User: What is the target?

Reply: It is a MerR family transcriptional regulator from Actinomyces, or possibly one domain of it.

User: Here is its sequence: MRIGDFAARAGLTARQVRHYTDTGLVPVIRLRNGYRDYDPADVERARRVHALIGVGLSCEQVRPLVGCLGSEETAVCPAARRALAARLAVVEERIESLRAIRRLLRDRLAATEPRRH

The starting binder is this nanobody: EVQLVESGGGLVQPGGSLRLSCAASGFTEDNYYDSWVRQAPGKGLEWVATIRDKGGKKDYVDSVKGRFTISRDNAKKSLYLQMNSLRAEDTAVYYCARRDVDEPFQIYRGQGTLVTVSS

In silico complex, binder last:
Amino acid sequence: MRIGDFAARAGLTARQVRHYTDTGLVPVIRLRNGYRDYDPADVERARRVHALIGVGLSCEQVRPLVGCLGSEETAVCPAARRALAARLAVVEERIESLRAIRRLLRDRLAATEPRRH
Amino acid sequence: EVQLVESGGGLVQPGGSLRLSCAASGFTEDNYYDSWVRQAPGKGLEWVATIRDKGGKKDYVDSVKGRFTISRDNAKKSLYLQMNSLRAEDTAVYYCARRDVDEPFQIYRGQGTLVTVSS
Repeated sequence: MRIGDFAARAGLTARQVRHYTDTGLVPVIRLRNGYRDYDPADVERARRVHALIGVGLSCEQVRPLVGCLGSEETAVCPAARRALAARLAVVEERIESLRAIRRLLRDRLAATEPRRH
Repeated sequence: EVQLVESGGGLVQPGGSLRLSCAASGFTEDNYYDSWVRQAPGKGLEWVATIRDKGGKKDYVDSVKGRFTISRDNAKKSLYLQMNSLRAEDTAVYYCARRDVDEPFQIYRGQGTLVTVSS
């Protein structure tokens, strides 16, 4: 199918599909003349690639997962599960760091009397 | 070592039928997506139909729905495309393509078989 139809089925823009194709995240049928044509079997794979990018995985982190992301099984493959868990741990550490900063700011503001006129 | 060989192409009148075959050899896995793609003279490659490994789910490009049927015989290691109600715009070289479900960028393709639909 053409990139526009593929993107629509995947809930993506043609620009997003082109980007994922160019970075090796979404397979494409290629011709010597540069034409690209997509297989509908990769629609769900493209959705899953986009979701992983959306939670902050880099293209290089997603690329080795592309094979298992094409499964029609409901369960997330073990490699993708591990990548998500690692990403969650980074996000949780950042939340704790931000909470510490928020406490410091609240304490300093509480110690300062308003002086605006 | 792995090969895909298409056959069954030829000259047929509009409204006629052809059955394309693709013999697969040297493949050791059984977990493939198989497809037919075509290239009309002077044009780009067009995906036509896919049959998936499990469940045998089939997908078709809109222009061939109701006229073409993809099928696979795993015992004979063969892929087929039954083409009915052929039209002039179906004229193309038809290729079978195979890829491993888990390695979707490694696509194997045959050398093609010519289908000409002409009066």

Where is the site?

Reply: It spans target Gly24 to Arg45, including the acidic Asp39 and Asp42, and a second stretch around Val66 to Glu72. Numbering runs sequentially along each chain, not by an antibody scheme. All structures and outcomes here are computed, with no experiment behind them. Each round is compared with the incumbent, the best design so far.

User: The first round changes Ser35 to Phe in CDR1. The serine hydrogen-bonds to target Asp39. Is binding diminished in this variant?

Reply: Yes, predicted binding is diminished, so the starting design stays. No reliable bound arrangement emerges. Phenylalanine cannot make the hydrogen bond, and its ring is probably too bulky here.

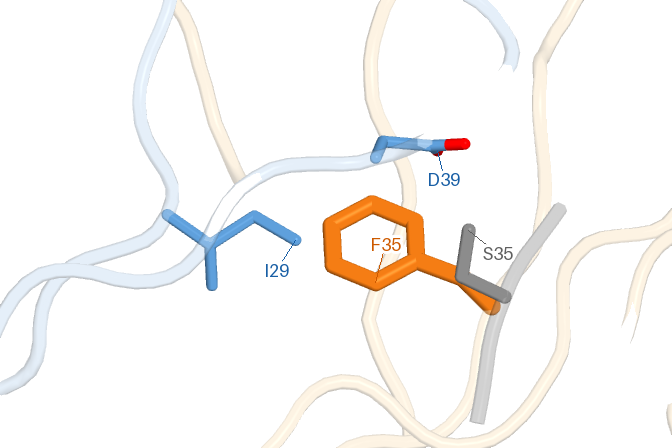
Ser35 to Phe, with the old side chain in gray, the new one in orange, and target Ile29 and Asp39 in blue. Only one of the repeated predictions is pictured each time, with dashes for its possible hydrogen bonds; some don't hold up in repeat predictions, and the text doesn't count them.

User: Binder Tyr33 rests on target Ala41 and hydrogen-bonds to the Gly70 backbone. Binder Arg99 forms salt bridges with target Asp39 and Asp42, close to the like-charged Arg45. Verdict on Tyr33 to Leu in CDR1 with Arg99 to Tyr in CDR3?

Reply: Highly detrimental, by prediction, and both are dropped. The nanobody cannot be placed with confidence. Losing the salt bridges or the hydrogen bond could be responsible, but this round cannot separate them.

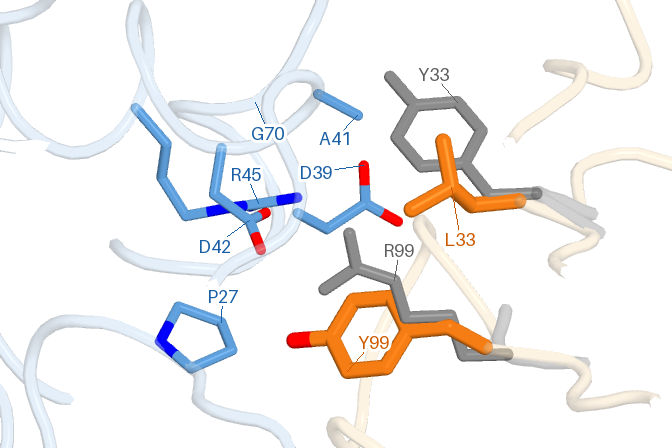
Tyr33 to Leu and Arg99 to Tyr, overlaid on the earlier pose, near target Asp39, Ala41, Asp42 and Gly70.

User: Asp102, in CDR3, only grazes target Gly67. Any binding benefit from Asp102 to Ser?

Reply: Yes, a predicted benefit, and this becomes the incumbent. Serine makes the same marginal contact, so the contacts don't explain the gain. Shedding a negative charge may suit this partly acidic site.

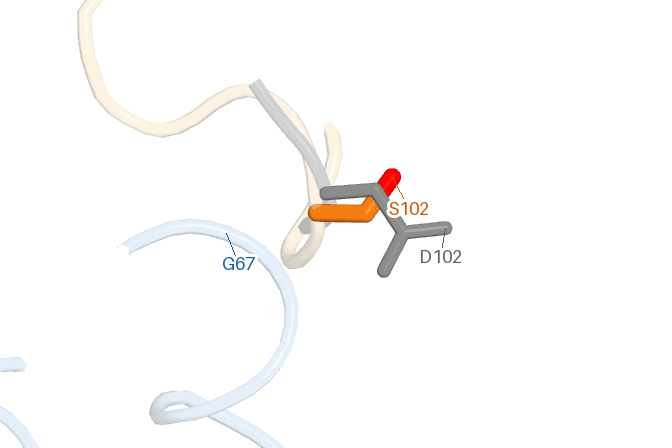
Asp102 to Ser beside target Gly67.

User: Neighbouring Val101 lies against target Gly70, and its backbone hydrogen-bonds to target Arg45. Would Val101 to Ile leave the nanobody binding any differently?

Reply: No, essentially no differently in the model, so valine stays. Isoleucine keeps both contacts, and its extra carbon apparently adds nothing useful.

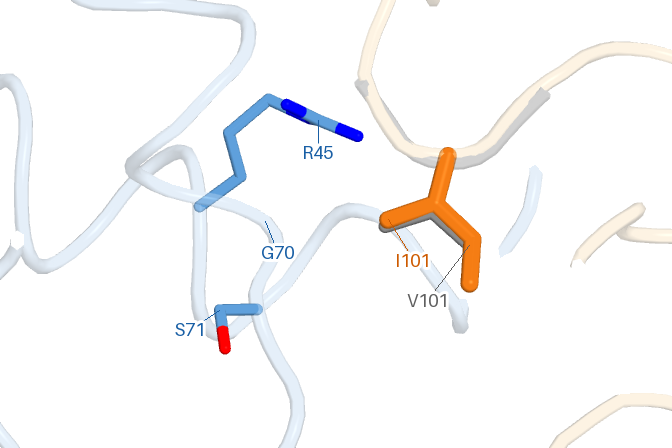
Val101 to Ile with target Arg45, Gly70 and Ser71.

User: Binder Tyr33 meets target Ala41 and Gly70, while Pro104 in CDR3 sits against target Pro27, Arg45 and Gly67. Describe the change in predicted affinity from Tyr33 to Ala with Pro104 to Gly.

Reply: Predicted affinity falls sharply, and neither is kept. No dependable complex is found. Both substitutions remove packing surface, and glycine may loosen the loop, though their separate effects are unknown.

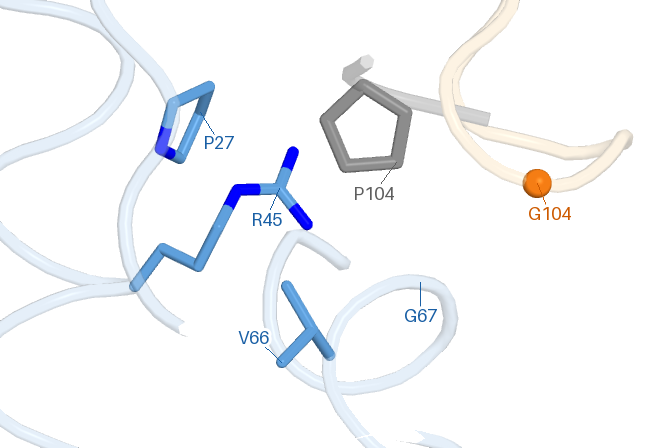
Pro104 to Gly, overlaid on the earlier pose, with target Pro27, Arg45, Val66 and Gly67.

User: Would Arg99 to Pro alone, at the position that pairs with target Asp39 and Asp42, hurt how the binder sticks?

Reply: Yes, it's predicted to hurt badly, so arginine stays. The variant has no convincing placement. Proline offers the aspartates no positive charge and may also distort CDR3.

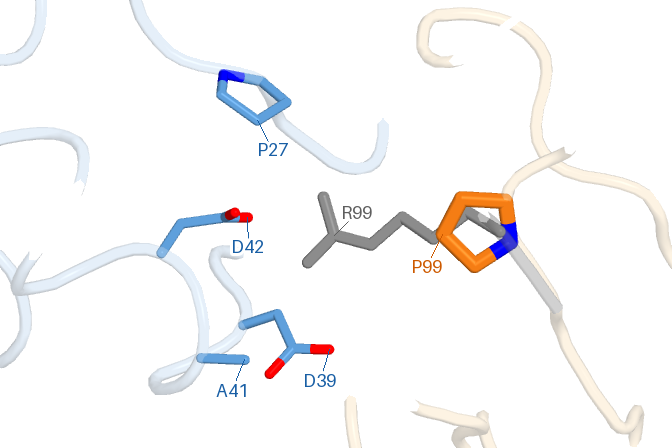
Arg99 to Pro, overlaid on the earlier pose, with target Pro27, Asp39, Ala41 and Asp42.

User: Binder Ser35 bonds to target Asp39, and Ile107 in CDR3 just brushes target Val28. Is binding diminished with Ser35 to Arg plus Ile107 to Trp?

Reply: Yes, computed binding is diminished, and the incumbent stands. Arg35 lies against target Ile29, while Trp107 finds no lasting partner. Binder Tyr33 gains a hydrogen bond to target Glu72, but target Asp39 loses its contacts with binder positions 35, 47 and 99. Crowding by arginine would fit the phenylalanine result, although the tryptophan may contribute.

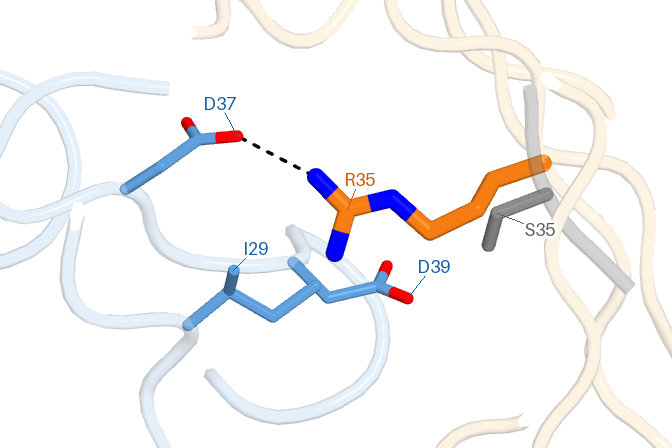
Ser35 to Arg with target Ile29, Asp37 and Asp39.

User: Gly55, in CDR2, has no consistent contact with the target. Verdict on Gly55 to Ser?

Reply: Beneficial, as modelled, and it joins Ser102 in the incumbent. Ser55 hydrogen-bonds to target Glu72, which plausibly anchors the loop. Elsewhere, binder Tyr33 gains hydrogen bonds to target Asp42 and Arg45, and binder Gln39 to target Asn33, while binder Pro104 loses touch with target Gly67.

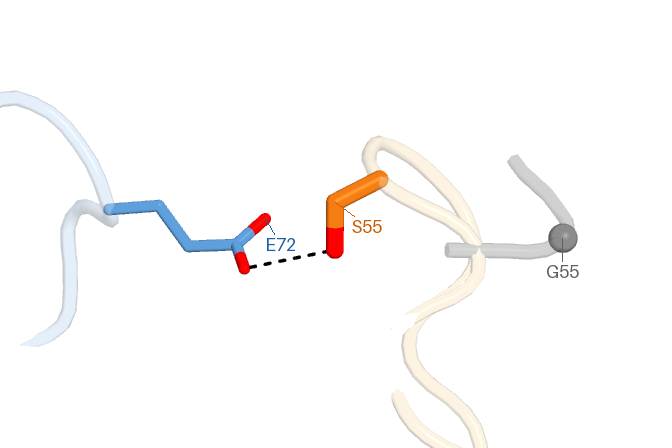
Gly55 to Ser beside target Glu72, with the old binder overlaid on the new pose.

User: Neither Glu29 in CDR1 nor Asp53 in CDR2 steadily touches the target. Any binding benefit from Glu29 to Phe with Asp53 to Ser?

Reply: Yes, a predicted benefit, and both carry forward. Neither new residue engages the target. Binder Arg52 gains a hydrogen bond to the backbone of target Ala41, but binder Tyr33 and Leu45 lose contact with target Asp42 and Asp37 respectively, and binder Lys65 approaches the like-charged target Arg9. These mixed shifts explain little. Removing negative charge may help again, but neither substitution can be credited alone.

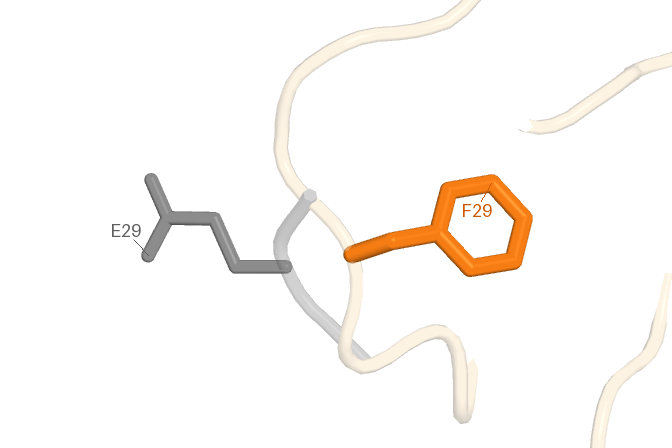
Glu29 to Phe, with no target residue near enough to draw.

User: Thr50, in CDR2, presses against target Asp39 and hydrogen-bonds to it. Would Thr50 to Gln bind any differently from the incumbent?

Reply: Yes, more weakly by prediction, so threonine stays. Glutamine keeps the hydrogen bond but not the packing. Binder Ser35 loses its bond to Asp39, binder Val37 and Leu45 leave target Ile29, and binder Arg99 nears the positive target Arg45. The longer side chain seems to shift the interface, and some added CDR3 packing doesn't compensate.

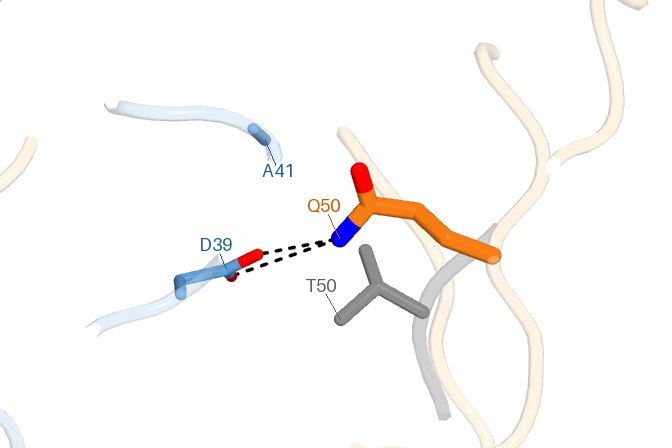
Thr50 to Gln with target Asp39 and Ala41.

User: Take Thr50 to Glu, at that same Asp39 contact, with Ser102 to Gly, where serine skims target Gly67. How does predicted affinity change?

Reply: Predicted affinity falls steeply, and both are discarded. No trustworthy complex results. A carboxylate beside target Asp39 probably repels it, though added flexibility from glycine could matter too.

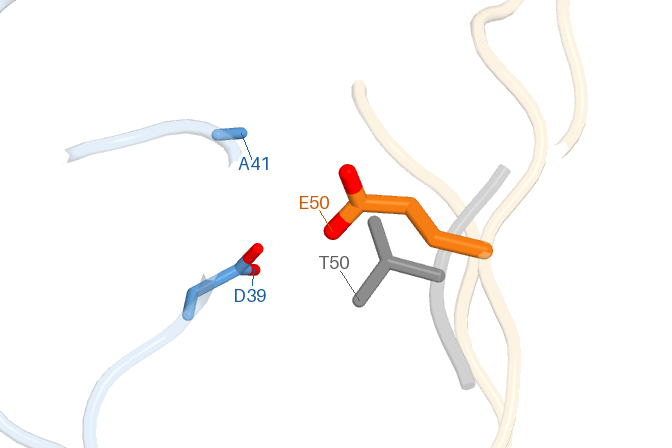
Thr50 to Glu with target Asp39 and Ala41.

User: Binder Pro104 now rests on target Pro27 and Arg45. Would Pro104 to Ser hurt binding?

Reply: Yes, it's predicted to hurt a great deal, so proline stays. The bound position becomes uncertain. The ring likely supplies both packing and loop rigidity, which also fits the round containing Gly104.

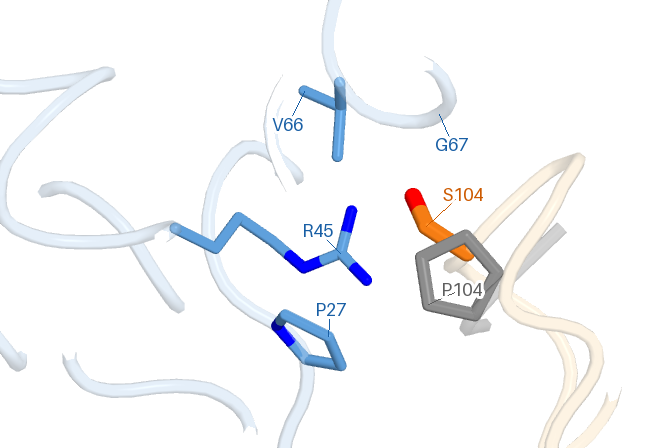
Pro104 to Ser with target Pro27, Arg45, Val66 and Gly67.

User: Asp59, in CDR2, touches target Pro40. Is binding diminished in the Asp59 to Met variant?

Reply: No, predicted binding is undiminished, but no better, so aspartate stays. Methionine reaches target Pro40 and Ala41, while binder Arg52 loses its bond to the Ala41 backbone. The gain and loss may cancel.

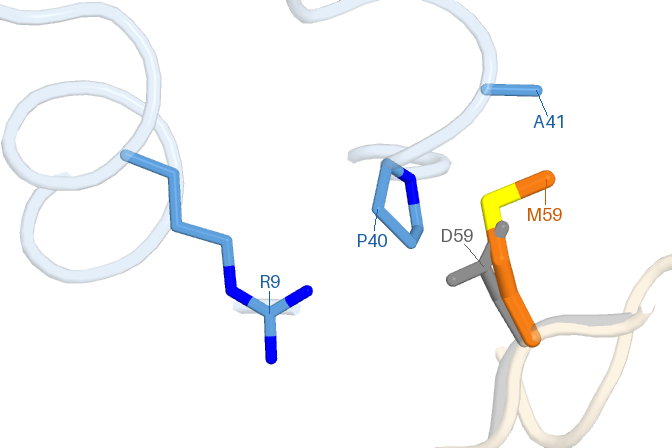
Asp59 to Met with target Arg9, Pro40 and Ala41.

User: Binder Arg99 still pairs with target Asp39 and Asp42. Verdict on Arg99 to Leu?

Reply: Severely detrimental in the prediction, and not kept. The model settles on no clear arrangement. Hydrophobic bulk apparently cannot stand in for charge between these carboxylates.

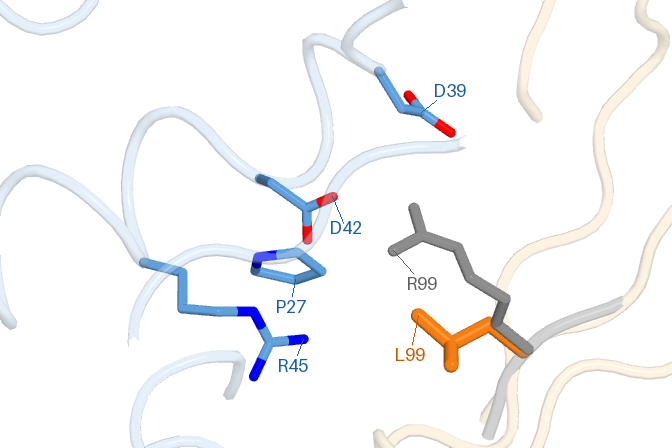
Arg99 to Leu, overlaid on the earlier pose, with target Pro27, Asp39, Asp42 and Arg45.

User: Phe105, in CDR3, nestles against target Gly24, Leu25, Val26, Pro27 and Val66. Any binding benefit from Phe105 to Tyr?

Reply: None. It's a predicted liability, so phenylalanine stays. Tyrosine hydrogen-bonds to the target's Gly24 backbone and still touches Gly24 and Pro27, but loses Leu25, Val26 and Val66. Accommodating the hydroxyl probably draws the ring off this hydrophobic patch.

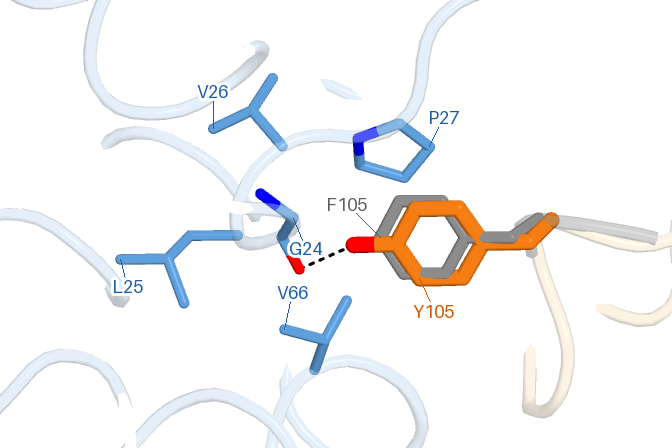
Phe105 to Tyr with target Gly24, Leu25, Val26, Pro27 and Val66.

User: Would Arg99 to Glu, replacing the partner of target Asp39 and Asp42, leave the nanobody binding any differently?

Reply: Yes, it is expected to bind far more weakly, and the incumbent stands. No credible pose appears. Glutamate presumably turns attraction to the aspartates into repulsion.

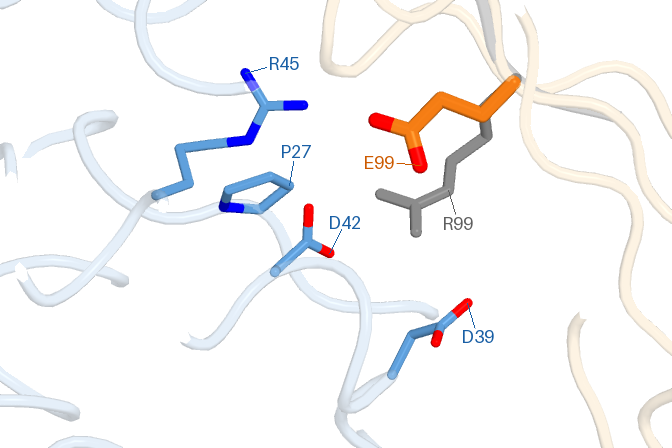
Arg99 to Glu, overlaid on the earlier pose, with target Pro27, Asp39, Asp42 and Arg45.

User: Asp30 in CDR1 and Gln106 in CDR3 make no persistent target contact. Describe the change in predicted affinity from Asp30 to Thr with Gln106 to Ile.

Reply: Predicted affinity holds steady, and neither is adopted. The new residues also lack regular contacts. Unless the effects offset each other, removing a negative charge doesn't help everywhere.

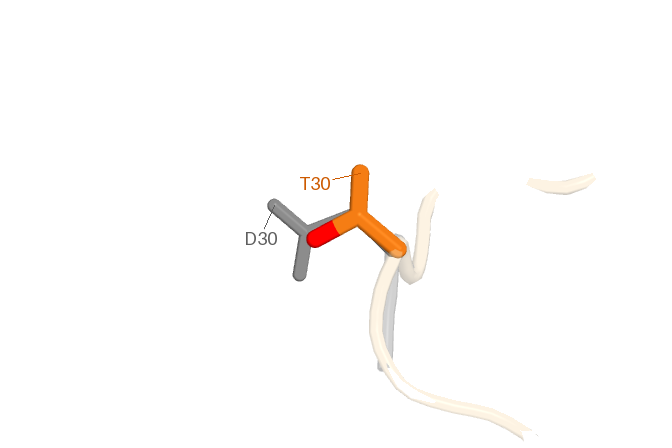
Asp30 to Thr, with no target residue near enough to draw.

User: Which design is best overall?

Reply: The one combining Glu29 to Phe, Asp53 to Ser, Gly55 to Ser and Asp102 to Ser. Its predicted binding is far better than the starting design's, and its interface is confidently modelled.

Its sequence is: EVQLVESGGGLVQPGGSLRLSCAASGFTFDNYYDSWVRQAPGKGLEWVATIRSKSGKKDYVDSVKGRFTISRDNAKKSLYLQMNSLRAEDTAVYYCARRDVSEPFQIYRGQGTLVTVSS

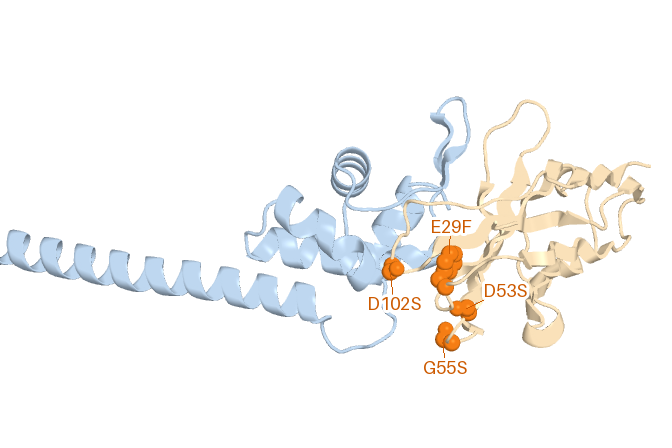
The whole final complex, with the target pale blue, the binder pale orange, and side chains that differ from the start as orange spheres.

User: What does this target want from a binder?

Reply: The predictions favor arginine at binder position 99, pairing with target Asp39 and Asp42, and small hydroxyl side chains at 35 and 50, hydrogen-bonding to Asp39. They favor a rigid proline at 104, a nonpolar phenylalanine at 105 on the hydrophobic patch, and serine at 55, joining binder Arg52 at target Glu72. Binder Tyr33, Leu45 and Trp47 also line the interface, though no round isolates their contributions.

Binder position 59 tolerates methionine and 101 tolerates isoleucine. Neutral residues fare better than acidic ones with serine at 102, and with phenylalanine at 29 and serine at 53 taken together. The predictions argue against longer side chains at 35 or 50, a hydroxyl on the ring at 105, replacing Arg99 or Pro104, and placing negative charge opposite target Asp39.